Single-residue variants of a minibinder against YtfE

The binder covered a largely nonpolar, methionine-rich surface, formed by helices and a connecting loop, on the iron-sulfur cluster repair protein YtfE from Pseudomonadota. It was a helical minibinder of 71 residues.

Target sequence: MSSPTQLLPDHHKYCDDLFVAAEDAAARADWAAATTACNHFRAQMAAHFEAEETVLFPDFEATTGMSDGPTQMMRYEHEQMRSLLEQLAQACAARDGGGYAGVAETLLMLLQQHNMKEENILYPMCDQALGSRAQAVGAQMSALLERAGA

Starting binder sequence: MSKEELPELGQLLGEIADEVLPEVSRYREEYGKEAAIEVLKEAAREYFKENGGDPELLEKLLDYIQAVFGN

Predicted structure:
């Protein structure tokens, strides 16, 4: 059973792979494949955000008292990415290759910076705060991630 | 470090880390976590030099950085 600080970076890599698969299909104008891949990518991203926002961030905020700190910034960036994810779905429905590519480029830049902040700064802070609760919190988050992937 | 001080330290760490994040990431990968810790500590010292602040608070922030990232 992985802790959240091991689970979440691995899930970032998985989502990166899904992003690439969806982008490749859209670049080929294979809209059936692009829609399927984009929906899978979006579902995994949604589950990732849910696991963080409903489990990890509240635990961190309650434990440390940092309610107006780094996790609030991450929630803000999640909302920006949710909007971009919806625009990808709209581009697929419209069979709009140029639109998909433009939105994907913007999302990639935001996602890379977002994940770098989490992996290098926030997740270590969360690991410090979790202490002996890491396994229980990890199990709870893993269940949320598995529901999206099943 | 007391529970009353932890939110202030975390907020400061977040602000400081945002300014040097690419450097922290690069040093950790190239030279290991000890180098990344020193990048964060130097950034914290520079932050206090530029903005002023209680030297005792700086020492607590340096200790917090070590505790969080030194494990």
């Amino acid at each position: 059973m992985s802790s959240p600080t091991q689970l979440l970076p691995d899930h970032h890599k998985y989502c990166d792979d899904l992003f690439v698969a969806a982008e490749d299909a859209a670049a080929r104008a294979d809209w059936a494949a692009a829609t399927t891949a984009c929906n899978h990518f979006r579902a995994q991203m949604a589950a990732h955000f849910e696991a963080e926002e409903t489990v990890l961030f509240p635990d961190f905020e309650a434990t440390t008292g940092m309610s107006d700190g780094p996790t609030q910034m991450m929630r803000y960036e999640h909302e920006q990415m949710r909007s971009l994810l919806e625009q990808l779905a709209q581009a697929c429905a419209a069979r709009d290759g140029g639109g998909y590519a433009g939105v994907a480029e913007t999302l990639l830049m935001l996602l890379q910076q977002h994940n770098m902040k989490e992996e290098n700064i926030l997740y270590p802070m969360c690991d410090q705060a979790l202490g002996s609760r890491a396994q229980a919190v990890g199990a709870q988050m893993s269940a949320l991630l598995e529901r999206a992937g099943a | 470090m007391s529970k009353e001080e932890l939110p202030e330290l975390g907020q400061l760490l977040g602000e400081i880390a945002d300014e040097v994040l690419p450097e922290v990431s690069r040093y950790r990968e190239e030279y290991g976590k000890e180098a990344a810790i020193e990048v964060l500590k130097e950034a914290a010292r520079e932050y206090f030099k530029e903005n002023g602040g209680d030297p005792e608070l700086l020492e607590k922030l340096l200790d917090y950085i070590q505790a969080v990232f030194g494990n």

In the starting complex, helix 1 of the binder ran across this surface. Its L6 and P7 lay against target T64, G65 and M66, while its L13, A17, L21 and S25 followed the helical stretch bearing target M116, K117, I121 and M125. Binder R28 hydrogen-bonded to target N120. From helix 3 of the binder, V68 and F69 together covered target I121, P124, M125 and Q128.

All structures and effects on binding were computed with a model, and none was measured. Each mutant carried one change to the binder and was compared with its parent, the best design at that point.

1. A67T placed a small hydroxyl-bearing side chain in helix 3, where the alanine had only grazed target Q128. Predicted affinity was essentially unchanged. The threonine made the same marginal contact, which suggested that this position lay at the rim of the interface, where a little extra bulk mattered little. The starting design remained the parent.

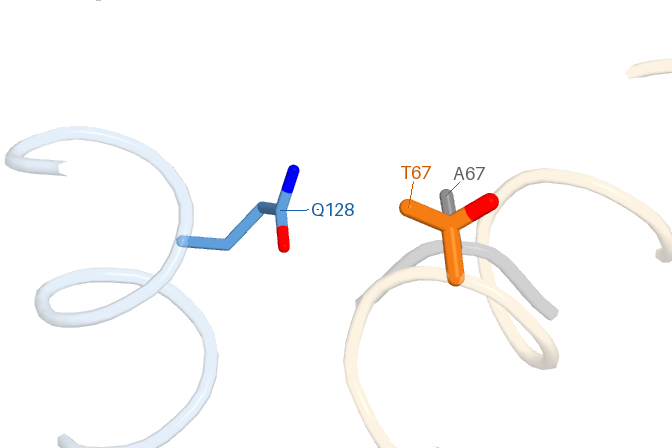
Binder change A67T beside target Q128, with the old side chain in gray, the new one in orange and the target residue in blue. Only one of the repeated predictions is pictured each time, with dashes for its possible hydrogen bonds; the discussion ignores those that don't recur across predictions.

2. V68Y put a large aromatic residue at the next position of helix 3, where valine had rested on target P124, M125 and Q128. The mutant was a far poorer predicted binder and was set aside. It could not be placed on the target with confidence, so no new contacts could be assigned. A plausible explanation was that the tyrosine ring did not fit a space suited to the compact, branched valine.

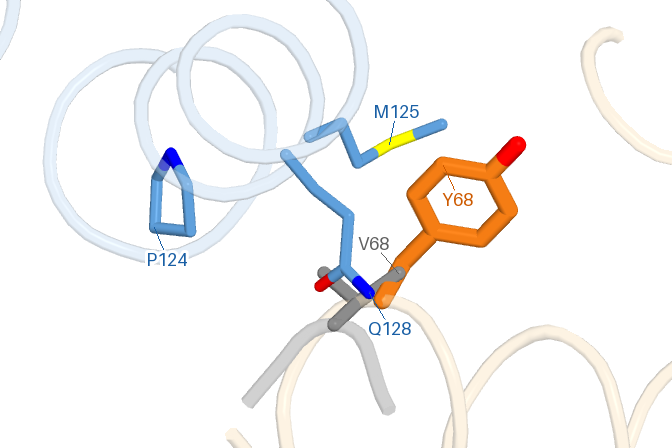
Binder change V68Y with target P124, M125 and Q128.

3. G14W introduced tryptophan in the middle of helix 1, at a glycine that had made no consistent contact with the target. Predicted affinity was much higher, and this mutant became the parent. The indole lay against target P70, M73 and M74 on one side and target K117, I121 and L122 on the other. It probably filled a hydrophobic hollow between these helical segments that glycine had left empty. Flexible methionine side chains adapt well to an aromatic face, and the aliphatic stem of a lysine can do the same.

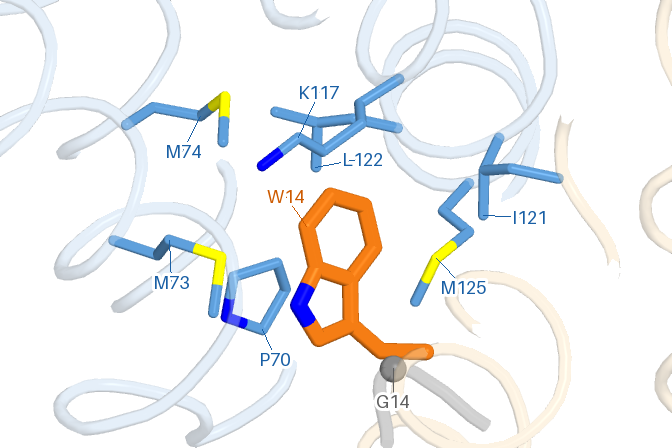
Binder change G14W among target P70, M73, M74, K117, I121, L122 and M125.

4. V68M, made in the parent carrying W14, exchanged the valine on target P124, M125 and Q128 for a longer, flexible nonpolar residue. The result was a large predicted loss, and V68 was retained. As with tyrosine, no reliable bound arrangement emerged. That both a rigid ring and a pliable chain fared badly suggested that this site needed a short side chain, and that hydrophobicity alone was insufficient.

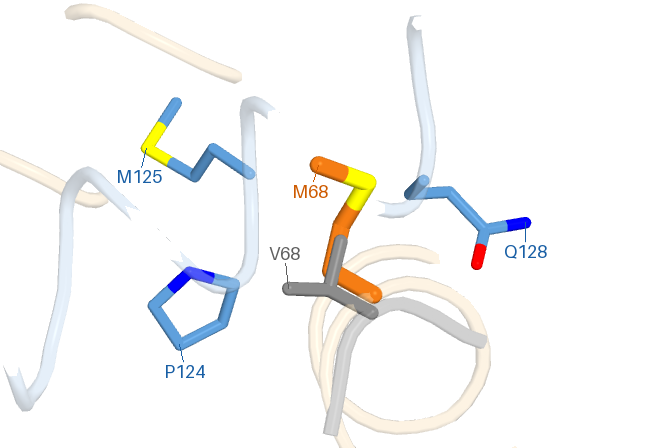
Binder change V68M with target P124, M125 and Q128.

5. R28K swapped one basic residue for another late in helix 1, where the arginine of this parent made only light contact with target N120. The mutant performed comparably in silico, and the change was not kept. The lysine brushed target E119 and N120. With the positive charge preserved, the guanidinium group of arginine appeared to offer no particular advantage.

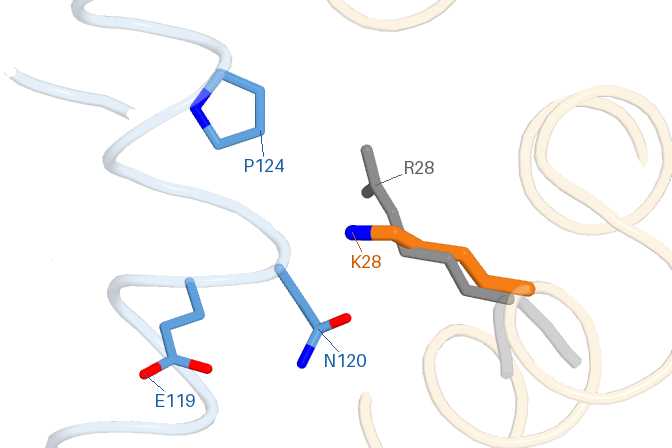
Binder change R28K near target E119, N120 and P124.

6. A17L enlarged a helix 1 residue that sat directly against target I121. The mutant was predicted to bind much more weakly, so the alanine stayed. Leucine still contacted target I121, but binder S25 lost its contact with target M116, and binder F69 lost its contact with target I121. The added bulk probably wedged the binder away from a surface that alanine had let it approach closely, disturbing both interface helices.

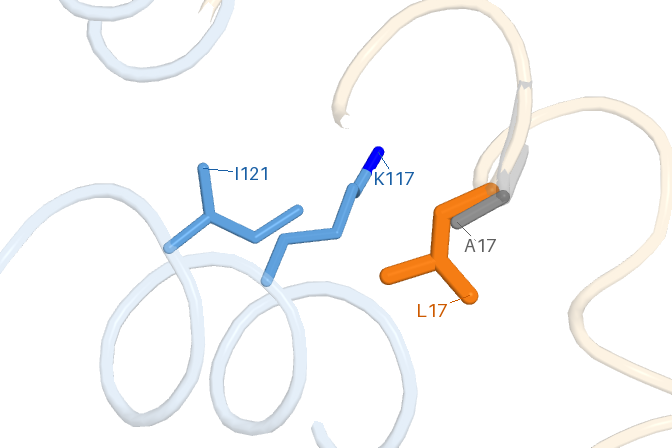
Binder change A17L with target K117 and I121, shown with the parent superimposed on the pose of the mutant.

7. Y64V replaced a helix 3 tyrosine that just reached target M125 with a smaller, branched residue. This mutant underperformed the parent in silico and was dropped. The valine had no persistent contact with the target, and contacts shifted along helix 1: binder Q11 gained target M66, binder P7 lost target G65, and binder W14 traded target M73 for M125. The tyrosine may therefore have helped to hold the binder's helices in position, although the contacts alone did not establish this.

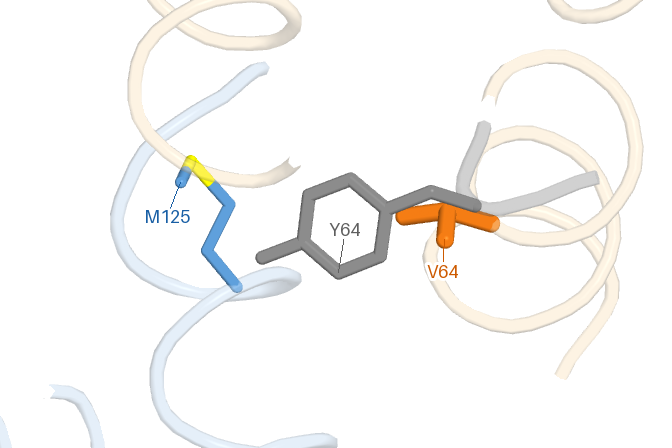
Binder change Y64V near target M125.

8. F69E put a negative charge near the end of helix 3, in place of a phenylalanine lying on target I121 and P124. There was no clear predicted gain or loss, and the parent kept F69. The glutamate contacted only target P124, and binder L21 also lost its contact with target I121. The lost contacts did not account for the neutral outcome. Possibly the ring contributed little at this edge, where a carboxylate could remain in water.

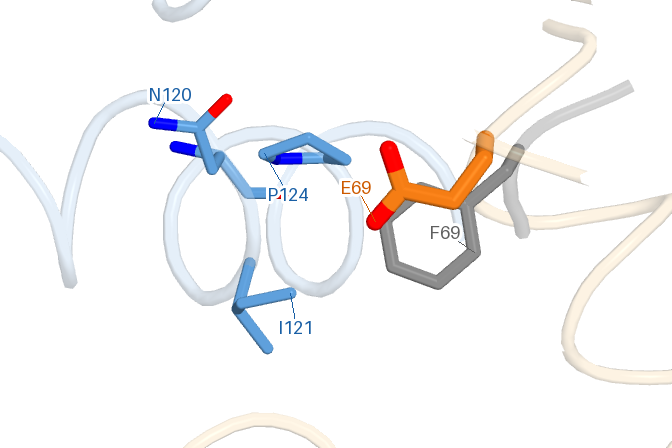
Binder change F69E with target N120, I121 and P124.

9. P55E substituted glutamate for a proline early in helix 3 that had no regular contact with the target. The mutant was predicted to bind about as tightly as the parent and was not carried forward. The glutamate likewise stayed clear of the target. Both residues are common in the first turn of a helix, which may explain why they were interchangeable here.

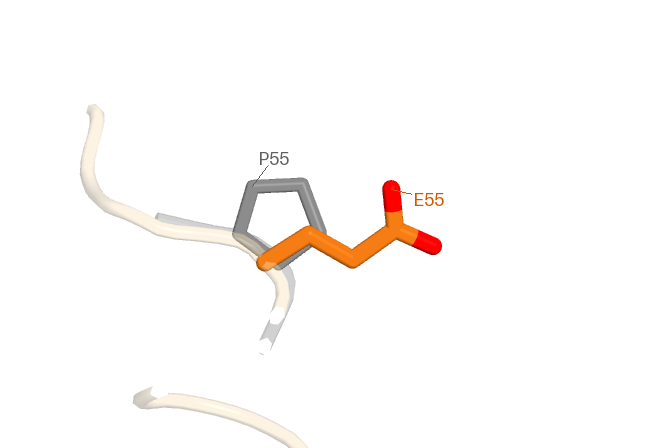
Binder change P55E, with no target residue near enough to be drawn.

10. A67L gave a larger nonpolar side chain to the helix 3 position whose alanine skimmed target Q128. Predicted affinity stayed at about the same level, and A67 was retained. The leucine did make fuller contact with target Q128. Resting against a polar side chain at the rim presumably buried too little nonpolar surface to matter.

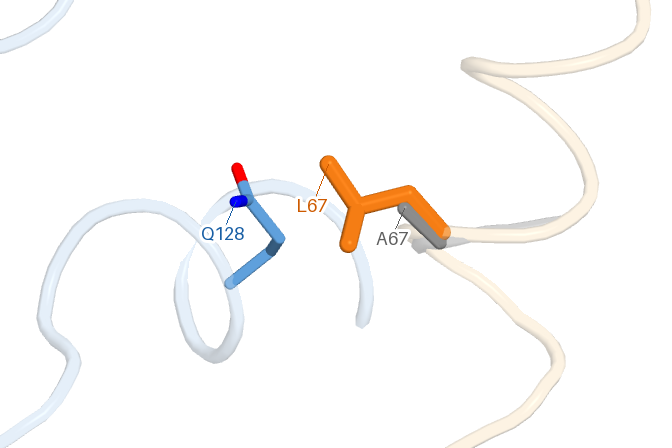
Binder change A67L beside target Q128.

11. G10V added a small branched side chain one helical turn before binder W14, where glycine had made only glancing contact with target M66 and M125. The mutant was a better predicted binder and became the parent, now carrying V10 and W14. The valine nestled among target F60, T64, M66, P70 and M125, and neighboring binder Q11 gained a contact with target M66. Filling this mostly hydrophobic recess, next to the one occupied by the tryptophan, was the likely source of the improvement.

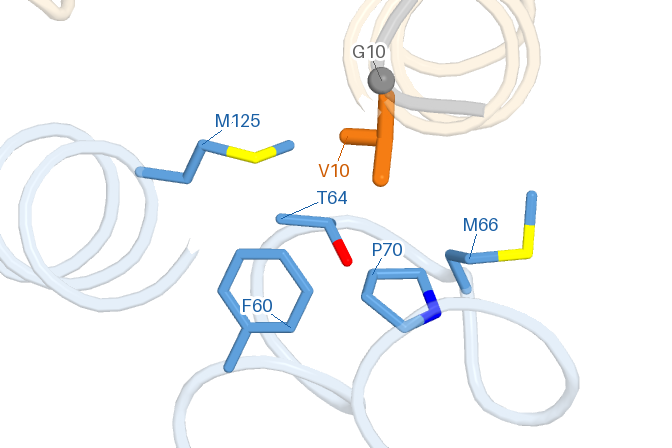
Binder change G10V among target F60, T64, M66, P70 and M125.

12. V10W replaced that valine, in contact with target F60, T64, M66, P70 and M125, with tryptophan. Predicted affinity was far lower, and the valine was kept. The tryptophan retained these partners except for target P70, while binder P7 and Q11 lost their contacts with target G65 and M66, respectively. The recess seemed to have room for more than glycine but less than an indole, which probably pushed this end of helix 1 off the target loop.

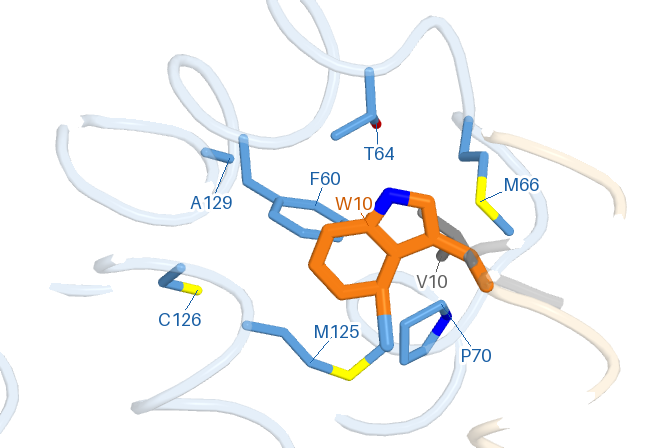
Binder change V10W with target F60, T64, M66, P70, M125, C126 and A129.

13. A67Q introduced a longer amide side chain where alanine lay just within reach of target Q128. The mutant was neither a better nor a poorer predicted binder, and the parent stood. The glutamine also made only slight contact with target Q128, despite the capacity of both amides for hydrogen bonding. Similar results for alanine, threonine, leucine and glutamine pointed to a permissive, probably exposed position.

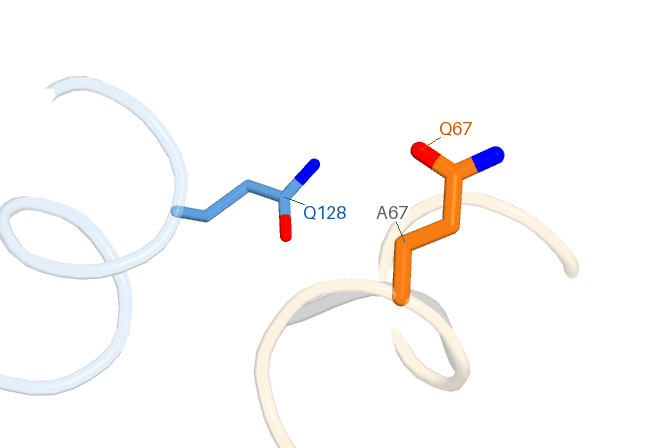
Binder change A67Q beside target Q128.

14. S25L exchanged a small polar residue of helix 1, which in this parent lightly touched target N120, for leucine. The mutant was predicted to bind more tightly, and L25 joined V10 and W14 in the parent. The leucine lay against target M116 and N120, although binder L21 lost its contact with target K117. The longer nonpolar side chain probably covered the methionine better than serine could, extending the hydrophobic face of the helix enough to outweigh that loss.

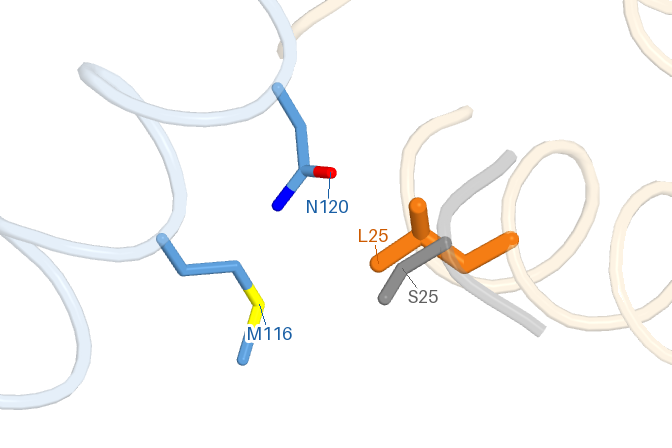
Binder change S25L with target M116 and N120.

15. W14K put a flexible, positively charged residue in place of the tryptophan that contacted target P70, M73, M74, K117, I121 and L122. The mutant greatly underperformed in silico, so W14 remained. The lysine reached only target G69 and P70, and binder L21 lost a contact with target N120. Like glycine before it, lysine apparently left the hollow unfilled. Its charge would also have been costly to bury among nonpolar residues and near target K117.

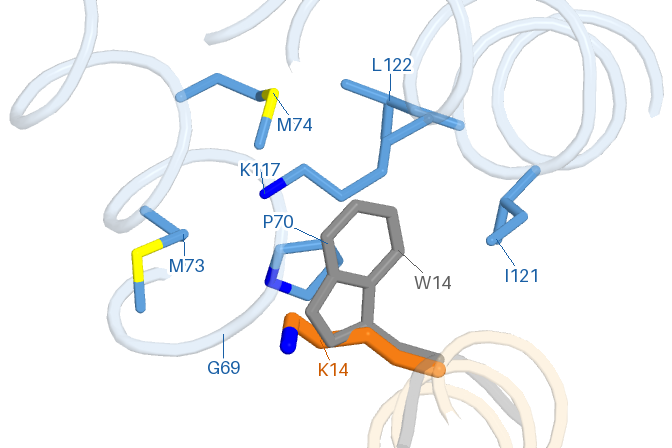
Binder change W14K with target G69, P70, M73, M74, K117, I121 and L122.

16. P7A removed the proline ring near the start of helix 1, which had rested on G65 and M66 of the target loop. The mutant roughly matched the parent in predicted affinity and was not adopted. The alanine contacted only target M66, but binder K3 now lay against target T64 and G65 and hydrogen-bonded to the backbone of target A62. These new interactions may have compensated for the smaller side chain.

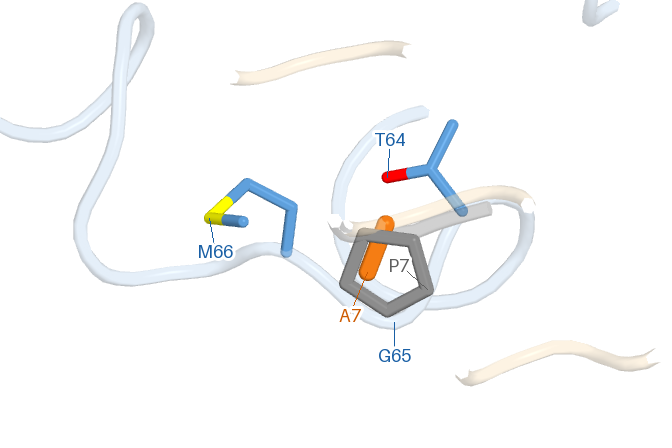
Binder change P7A near target T64, G65 and M66.

The best design overall was mutant 14, which combined G10V, G14W and S25L. It was a far better predicted binder than the starting design, and its interface was modelled with confidence.

Final binder sequence: MSKEELPELVQLLWEIADEVLPEVLRYREEYGKEAAIEVLKEAAREYFKENGGDPELLEKLLDYIQAVFGN

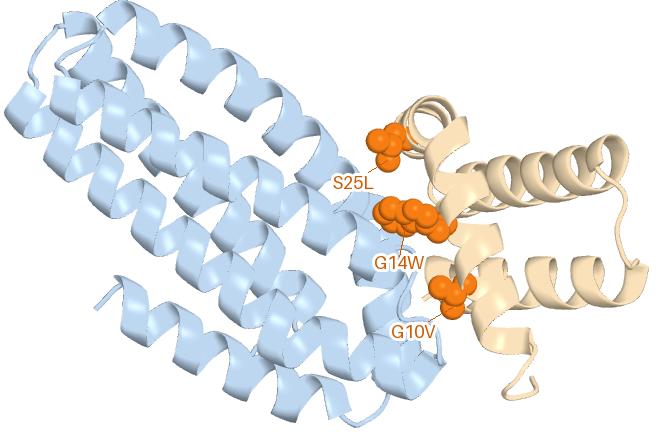
The whole final complex, with the target in pale blue, the binder in pale orange and the side chains that differ from the start (V10, W14 and L25) as orange spheres.

Taken together, the predictions favored a continuous nonpolar face on binder helix 1, with each side chain sized to the surface opposite it. Position 14 did best with a large aromatic residue bridging target P70, M73 and M74 and target K117, I121 and L122. Position 10 favored a compact valine against target F60, M66 and M125, and position 25 favored leucine over serine against target M116 and N120. Small residues were preferred where the fit appeared tight, namely binder A17 against target I121 and, in helix 3, binder V68 against target P124, M125 and Q128. Tyrosine was preferred to valine at binder position 64, perhaps for structural support.

Binder positions 7, 28, 55, 67 and 69 tolerated the changes tested but offered no predicted gain. The predictions argued against added bulk at binder positions 17 and 68, against glycine or a residue as large as tryptophan at position 10, and against leaving position 14 without a side chain or giving it a charged one such as lysine.